# Reading an antibody interface on dihydroneopterin aldolase

An aspartate projects from a helix of dihydroneopterin aldolase, from Gammaproteobacteria, and both chains of an antibody Fv gather around it. The structures here are computed rather than measured, so every effect on binding is a prediction.

Target sequence: MSDSVLIEGLAVETVVGVYDWEREVDQRLMVDLEMAWDNRVPGASDDVRDALDYAAVSARVVACLQALKPRLLEHGAEALATDLQDAFGIAWLRLTLKKPGAVPEAQWVGVRIERGAR

Starting Fv: VH: QVQLVQSGAEVKKPGASVKVSCKASGYTFTDSVINWVRQAPGQGLEWMGWIDPGLGNTNYAQKVQGRVTMTADTSTSTAYMDLRSLRSDDTAVYYCARRIVDERGILMDVWGQGTTVTVSS VL: DIVMTQTPLSLSVTPGQPASISCKSSQSSDKLYSSFSFYWYLQKPGQPPQLLIYKASNRFSGVPDRFSGSGSGTDFTLKISRVEAEDVGIYYCMQQFNGTYTFGQGTKVEIK

Modelled complex:
Amino acid sequence: MSDSVLIEGLAVETVVGVYDWEREVDQRLMVDLEMAWDNRVPGASDDVRDALDYAAVSARVVACLQALKPRLLEHGAEALATDLQDAFGIAWLRLTLKKPGAVPEAQWVGVRIERGAR
Amino acid sequence: QVQLVQSGAEVKKPGASVKVSCKASGYTFTDSVINWVRQAPGQGLEWMGWIDPGLGNTNYAQKVQGRVTMTADTSTSTAYMDLRSLRSDDTAVYYCARRIVDERGILMDVWGQGTTVTVSS
Amino acid sequence: DIVMTQTPLSLSVTPGQPASISCKSSQSSDKLYSSFSFYWYLQKPGQPPQLLIYKASNRFSGVPDRFSGSGSGTDFTLKISRVEAEDVGIYYCMQQFNGTYTFGQGTKVEIK
């Protein structure tokens, strides 16, 4: 099955980074998610209870990163992937965390991970 | 102070049901998952499942799937584990434990005191 | 299903001497991911389990520095550099994977 639910460009204000000044301010992270989900079931039933609740997933992403206040994007990605799979029963996901402003010449730098099995 | 306080000991006959409660205090109940873990006399720890009080979803260990229901009452900050069709090998101490996310990562850090359930004919 | 195998199952240690406990996971996974979701617990006599180590090597708050964890992939170790009387109990490894939690069989540590 290759069906997915997508969340793209989700903005999260949180503490991120290792420098002393970074630990005292919020910075904007951008999150892209692709999550395996069998969309045929909710597609046939038109029942919201059969669908992956992407509003709830989005709220969970924000809460997780704000609680975690990661030093490294790698840590943020690992913890977030684990938390989402636990909370929503997502068998497989691909997750990208983007941090603007860390390299002046780049629009953003980021990490991408995939966890679980389709 | 974060605390999980469980209901008292229970003695049951085979075929009956038991419902154990776990009352949380000192934190926002809906921010954390509650795990249930049991320990038969002289045996190790066995994970039974969890409930997310905020989302209402659950995940059960395969060994108890079909016999267990985990629920949460957010108005009283209390989680419940209901185990049906009891057998003698369900005799155990039942623990609740919270799972949190914070700057350290993902932790199962606070455990209830345990509830002894004895199943005997 | 994941199986977590601890060795030894029992240790009898002279006070002040080191102890080492091994935990092996049957799950083949990414080394960094497995360490992220790997924990050690201590259950003292008559008490619920308490968290000692998270992320394979990080001591939880209040845990003495004589406790150390290491390992990655499928092989993890807990060491106690100098065993004290208060360290008596049963030590459990635990791994979280895909929303499920699996404990090892436990290692009972006693003082000679």
């Amino acid at each position: 099955m290759s069906d997915s639910v997508l969340i793209e460009g989700l903005a999260v204000e949180t503490v991120v980074g290792v420098y002393d000044w970074e630990r005292e301010v919020d910075q904007r992270l951008m999150v892209d998610l692709e999550m395996a989900w069998d969309n045929r079931v909710p597609g046939a039933s038109d029942d919201v209870r059969d669908a992956l609740d992407y509003a709830a997933v989005s709220a969970r992403v924000v809460a997780c990163l704000q609680a975690l206040k990661p030093r490294l994007l790698e840590h943020g990605a690992e913890a977030l992937a684990t938390d989402l799979q636990d909370a929503f029963g997502i068998a497989w996901l691909r997750l990208t965390l983007k941090k603007p402003g860390a390299v002046p010449e780049a629009q953003w730098v980021g990490v991408r991970i995939e966890r679980g099995a389709r | 102070q974060v605390q999980l306080v469980q209901s008292g000991a229970e003695v049951k006959k085979p075929g009956a049901s038991v419902k154990v409660s776990c009352k949380a205090s000192g934190y926002t109940f809906t921010d954390s998952v509650i795990n249930w873990v049991r320990q038969a006399p002289g045996q190790g720890l066995e994970w039974m499942g969890w409930i997310d009080p905020g989302l209402g979803n659950t995940n059960y260990a395969q060994k108890v799937q079909g016999r267990v229901t985990m629920t949460a009452d957010t108005s009283t900050s209390t989680a419940y584990m209901d185990l049906r069709s009891l057998r003698s090998d369900d005799t155990a101490v039942y623990y609740c434990a919270r799972r949190i996310v914070d700057e350290r990562g993902i932790l199962m850090d606070v455990w209830g005191q345990g509830t002894t359930v004895t199943v005997s004919s | 299903d994941i199986v977590m195998t601890q060795t030894p199952l029992s240790l009898s240690v002279t006070p002040g001497q080191p102890a080492s406990i091994s935990c092996k996971s049957s799950q083949s996974s990414d080394k960094l991911y497995s360490s992220f979701s790997f924990y050690w617990y201590l259950q003292k006599p008559g008490q619920p389990p308490q968290l000692l180590i998270y992320k394979a090597s990080n001591r939880f708050s209040g845990v003495p520095d004589r406790f150390s964890g290491s390992g990655s992939g499928t092989d993890f170790t807990l060491k106690i550099s100098r065993v004290e009387a208060e360290d008596v109990g049963i030590y459990y490894c635990m791994q979280q994977f895909n929303g499920t939690y699996t404990f090892g069989q436990g290692t009972k540590v006693e003082i000679k």

Numbering runs sequentially along each chain, without an antibody scheme. Binder residues carry VH or VL, and unprefixed residues, such as that aspartate, D86, are the target's. Each variant is built from and compared with the incumbent, the best design so far.

## CDR-H3 and the light-chain loops

Q: VH D102 grazes A67 and L68, VH G105 grazes L68, and VL F36 lies against H75, E78, A79 and T82. Categorise VH D102W/VH G105N/VL F36L: affinity-enhancing, affinity-reducing or affinity-neutral.

A: Strongly affinity-reducing, by prediction. No reliable bound arrangement emerges. Losing the ring or crowding CDR-H3 could be responsible, but this variant cannot separate the edits.

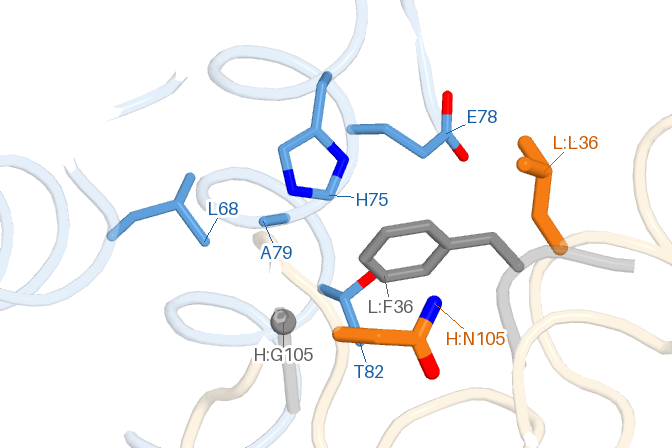
VL F36L and VH G105N are overlaid on the incumbent's pose near L68, H75, E78, A79 and T82, with old side chains gray, new ones orange and target residues blue. The close-ups each come from a single predicted structure, whose polar contacts are dashed; only those that persist from model to model count as bonds in the text.

Q: VH D102 and VH G105 sit at the fringe of L68, while VL N98 brushes Q85 and D86. Assess whether VH D102S/VH G105P/VL N98D damages binding.

A: It does; predicted binding suffers badly. The Fv cannot be placed with confidence. Proline may distort the loop, and a new carboxylate may repel D86, though neither is tested alone.

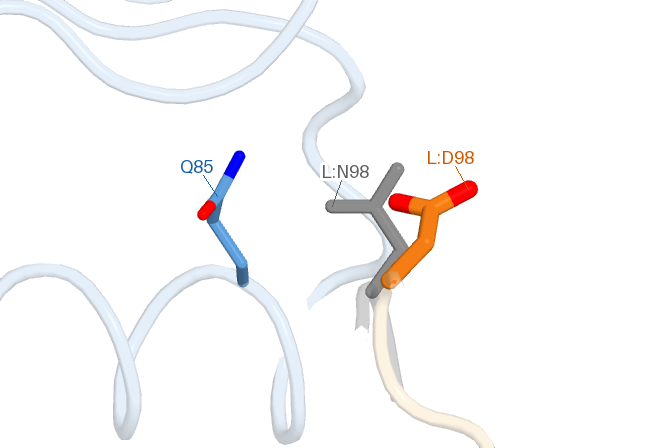
VL N98D is overlaid on the incumbent's pose beside Q85.

Q: The ring of VL F36 covers H75, E78, A79 and T82. Is VL F36S deleterious to binding?

A: Yes, it is predicted to be highly deleterious. The model finds no convincing complex. Serine is probably too small and polar to replace a ring spanning successive turns of the helix.

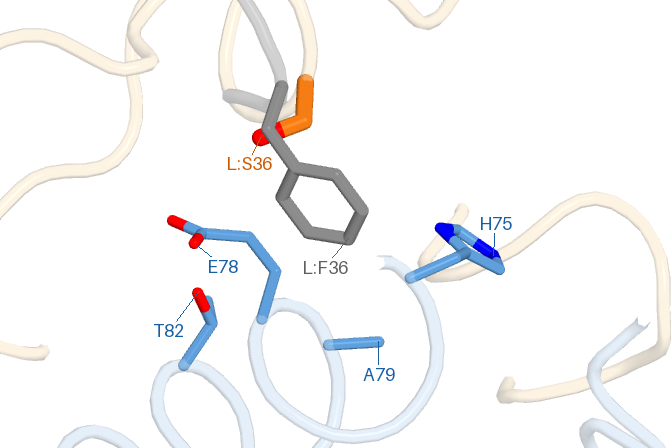
VL F36S is shown with H75, E78, A79 and T82.

Q: VL Y33 rests against E78 and R115. True or false: VL Y33N makes the Fv a weaker binder.

A: False, it is predicted to bind much more strongly, and it becomes the incumbent. VL N33 stays against E78 and adds a hydrogen bond to it. Nearby, VL K31 now meets E114 and R115 and forms a backbone-to-backbone hydrogen bond with G116. The short amide likely suits the carboxylate while letting CDR-L1 settle closer.

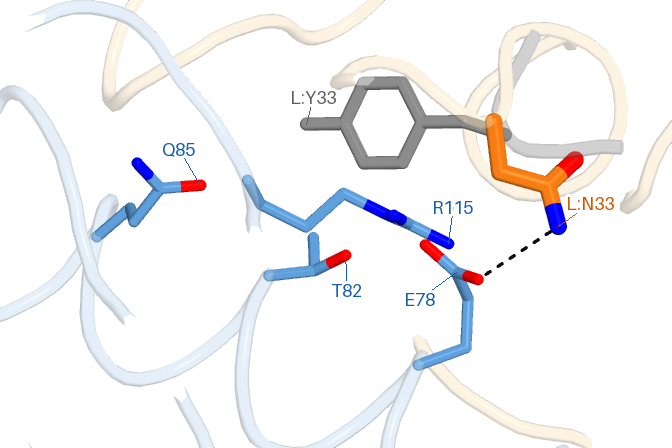
VL Y33N is shown with E78, T82, Q85 and R115.

## Around R60, D83 and D86

Q: VH R99 forms salt bridges with D83 and D86, but also lies near the like-charged R60. How does VH R99L affect the thermodynamic favourability of binding?

A: Computed favourability goes down sharply. No dependable pose remains. Leucine cannot pair with the aspartates, a loss that apparently outweighs any relief of repulsion from R60.

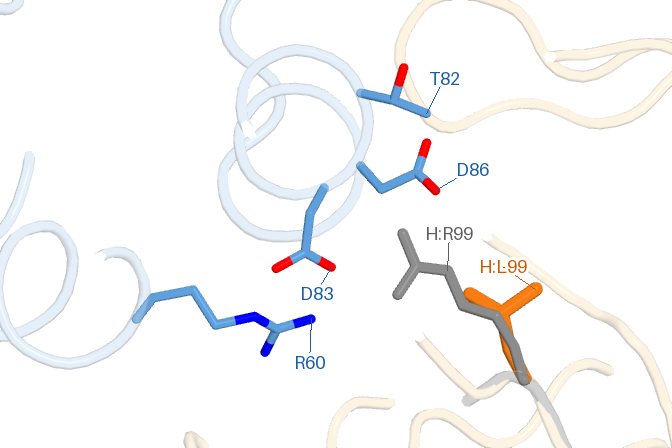
VH R99L is overlaid on the incumbent's pose among R60, T82, D83 and D86.

Q: VH D52 forms a salt bridge with R60, VL F36 covers the helix from H75 to T82, and the backbone of VL G99 hydrogen-bonds to D86. Would you keep VH D52S/VL F36Y/VL G99D or drop it?

A: Drop it; modelled binding suffers severely. The placement of the Fv becomes uncertain. Removing a salt bridge and putting an acid beside D86 are both plausible causes.

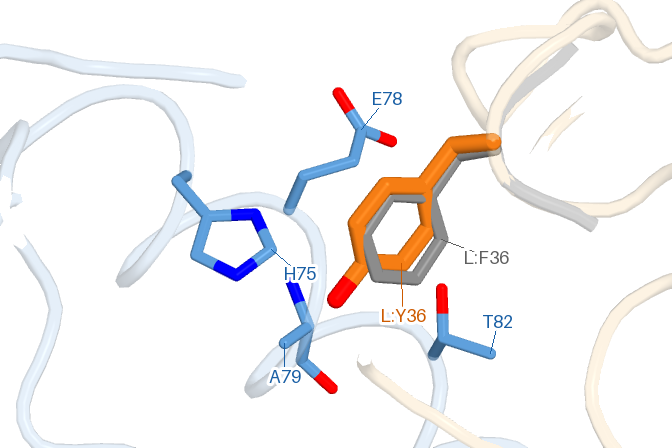
VL F36Y is overlaid on the incumbent's pose with H75, E78, A79 and T82.

Q: VH V33, in CDR-H1, only just reaches R60. Is VH V33F affinity-enhancing, affinity-reducing or affinity-neutral?

A: Affinity-enhancing in the model, so the edit joins VL Y33N in the incumbent. The ring lies against R60, D86 and A87, probably filling space that valine leaves open.

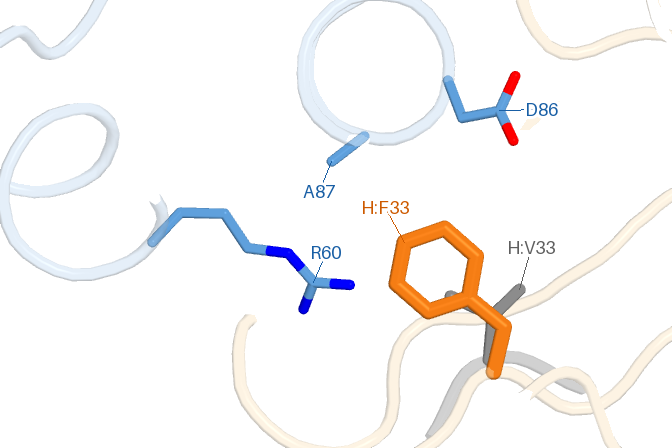
VH V33F is shown with R60, D86 and A87.

## The flanks of the central helix

Q: VH D102 lies at the edge of the site, and VH E103 leans on K69. VL K31 contacts G116 and A117, with a backbone hydrogen bond to G116. Assess whether VH D102Q/VH E103N/VL K31G damages binding.

A: It does; expected binding falls steeply. There is no trustworthy pose to inspect. CDR-H3 loses negative charge near K69, and glycine may loosen CDR-L1, but their shares of the loss are unknown.

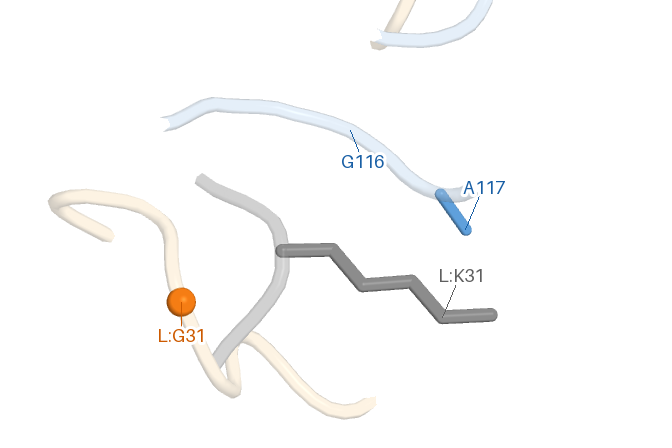
VL K31G is overlaid on the incumbent's pose beside G116 and A117.

Q: VH F33 contacts R60, D86 and A87. Is VH F33Y deleterious to binding?

A: Yes, it is predicted to be deleterious. Tyrosine still meets R60 and A87 but no longer rests on D86. Its hydroxyl may be awkward to accommodate where a plain ring fits.

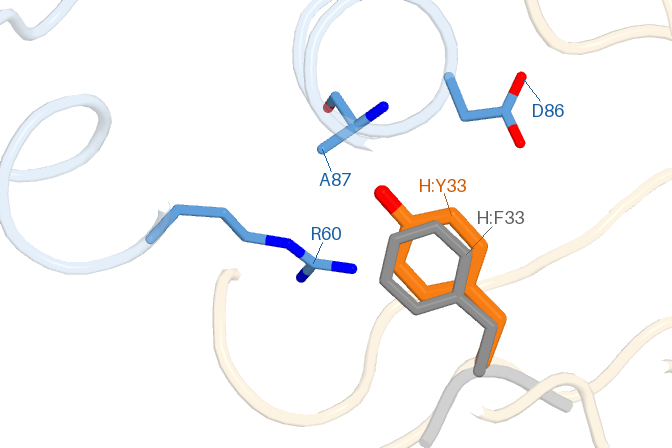
VH F33Y is shown with R60, D86 and A87.

Q: VH E103 rests against K69. True or false: VH E103R makes the Fv a weaker binder.

A: True, its predicted binding weakens. Arginine keeps the K69 contact and makes a backbone hydrogen bond with A67, but brings positive charge near R23 and K69. Elsewhere, packing is lost between VL F36 and T82 and between VL Q96 and D86. Charge repulsion is the likely cause.

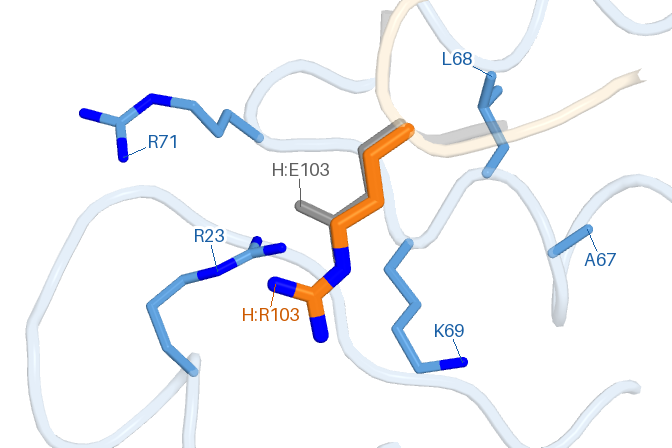
VH E103R is shown with R23, A67, L68, K69 and R71.

Q: VH V101 skims C64, A67, L68 and D83, and VL K31 holds G116 and A117. VL N98 lightly touches Q85, D86, G89, I90 and A91. How does VH V101I/VL K31Q/VL N98Q affect the thermodynamic favourability of binding?

A: Computed favourability goes up, and all three edits pass into the incumbent. VH I101 now sits firmly against the residues that valine skims. VL Q98 lies along Q85 and hydrogen-bonds to the backbone of A91, while VL Q31 preserves the lysine's contacts. The backbone of VH E103 also gains a hydrogen bond to H75. Extra reach at VH 101 and VL 98 plausibly helps, though no edit can be credited alone.

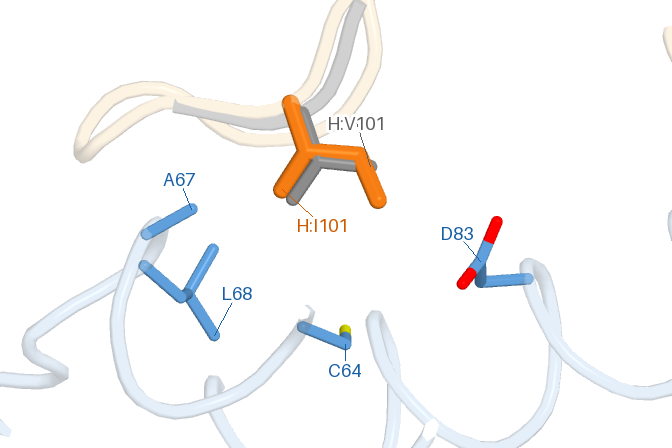
VH V101I is shown with C64, A67, L68 and D83.

## CDR-L1 and its neighbours, from H75 to G116

Q: VL F36 still covers H75, E78, A79 and T82. Would you keep VL F36Y on its own or drop it?

A: Either way; predicted binding hardly shifts, and the incumbent retains phenylalanine. Tyrosine hydrogen-bonds to H75 and keeps most of the packing, but the T82 contact goes, as does the bond from VH E103 to H75. Gains and losses seem to cancel. This suggests that the earlier variant containing VL F36Y suffers mainly from its other edits.

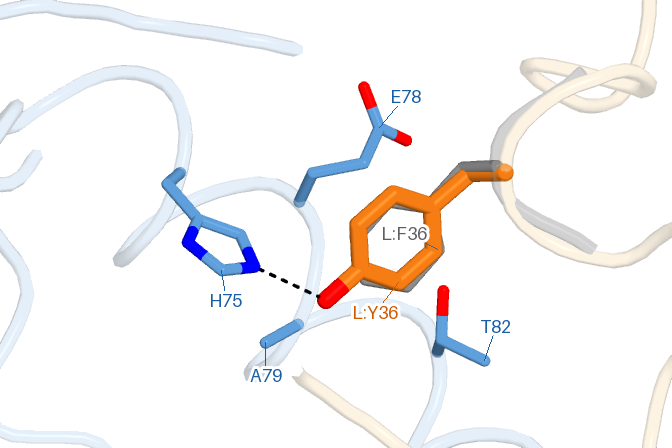
VL F36Y is shown with H75, E78, A79 and T82.

Q: Starting from the same phenylalanine and its helix contacts, categorise VL F36H: affinity-enhancing, affinity-reducing or affinity-neutral.

A: Strongly affinity-reducing, by prediction. Histidine rests on E78 and A79 but gives up H75 and T82. Taken with serine and tyrosine, this suggests that the surface needs a six-membered ring, with imidazole too small or too polar.

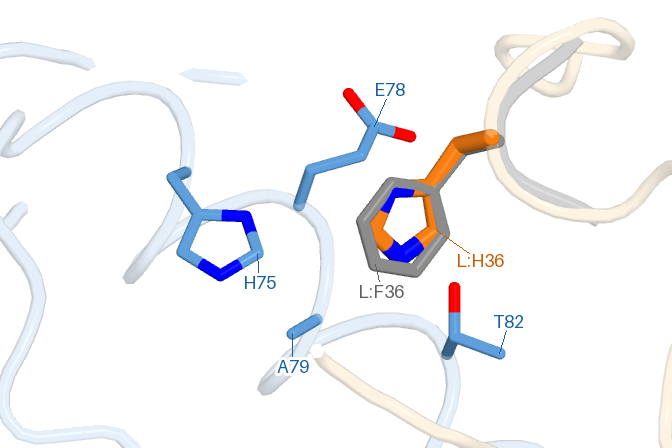
VL F36H is shown with H75, E78, A79 and T82.

Q: VH G105 brushes L68 and H75, VL Q31 holds G116 and A117, and VL Q96 hydrogen-bonds to D86. Assess whether VH G105I/VL Q31M/VL Q96Y damages binding.

A: It does; modelled binding suffers greatly. Without a credible pose, contacts cannot explain why. Tyrosine may disrupt the bonds around D86, or isoleucine may strain CDR-H3. Every variant replacing VH G105 fares badly, but each carries other edits too.

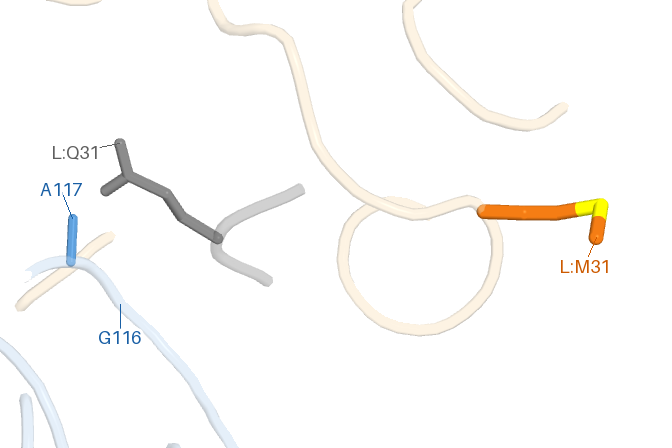
VL Q31M is overlaid on the incumbent's pose beside G116 and A117.

Q: VL Q31 pairs its backbone with G116 and touches A117, VL N33 hydrogen-bonds to E78, and VL K55 grazes H75. Is VL Q31Y/VL N33Q/VL K55S deleterious to binding?

A: Yes, deleterious in the prediction. VL Y31 touches G116 without the backbone bond, VL Q33 rests on R115 instead of E78, and VL S55 makes no lasting contact. VL Y101 also loses its hydrogen bond to D86. The missing bonds probably account for the decline, though the edits are not separated.

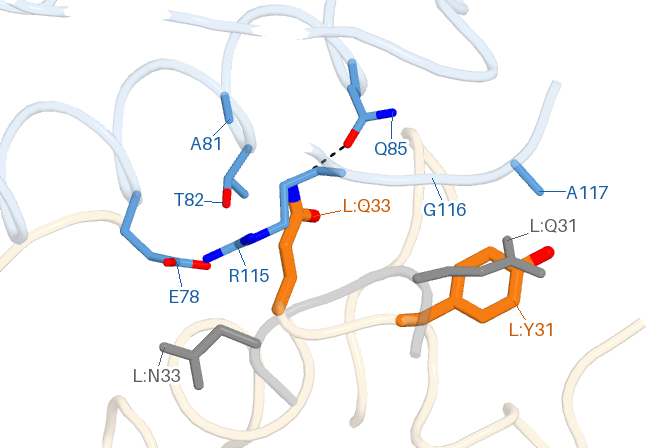
VL Q31Y and VL N33Q are shown with E78, A81, T82, Q85, R115, G116 and A117.

## The whole interface

The best design overall carries VH V33F/VH V101I/VL K31Q/VL Y33N/VL N98Q. It is predicted to bind far better than the starting Fv, and its interface is modelled with confidence.

Final Fv: VH: QVQLVQSGAEVKKPGASVKVSCKASGYTFTDSFINWVRQAPGQGLEWMGWIDPGLGNTNYAQKVQGRVTMTADTSTSTAYMDLRSLRSDDTAVYYCARRIIDERGILMDVWGQGTTVTVSS VL: DIVMTQTPLSLSVTPGQPASISCKSSQSSDQLNSSFSFYWYLQKPGQPPQLLIYKASNRFSGVPDRFSGSGSGTDFTLKISRVEAEDVGIYYCMQQFQGTYTFGQGTKVEIK

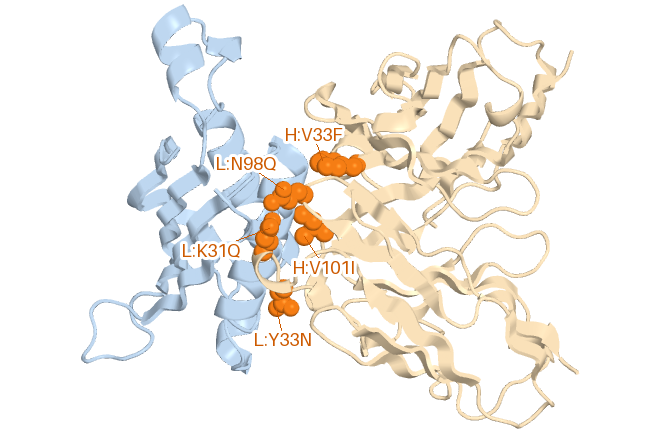
The whole final complex shows the target in pale blue and the binder in pale orange, with side chains that differ from the start as orange spheres.

At the centre, the predictions favour surrounding D86 with hydrogen-bond donors and positive charge. VH R99 pairs with both D83 and D86, while VL Q96, VL Y101 and the backbone of VL G99 bond to D86. On either side they favour aromatic rings: phenylalanine at VH 33, beside the salt bridge from VH D52 to R60, and phenylalanine or tyrosine at VL 36.

Farther out, they favour a short amide at VL 33 for E78 and a CDR-L1 backbone that can pair with G116. Isoleucine at VH 101 and glutamine at VL 31 and VL 98 are supported as a set.

They disfavour leucine in place of VH R99, small polar residues at VL 36, tyrosine at VL 33, a hydroxyl on the VH 33 ring, and positive charge at VH 103. Adding acids near D86 and replacing VH G105 also look risky, though that evidence comes only from combined edits.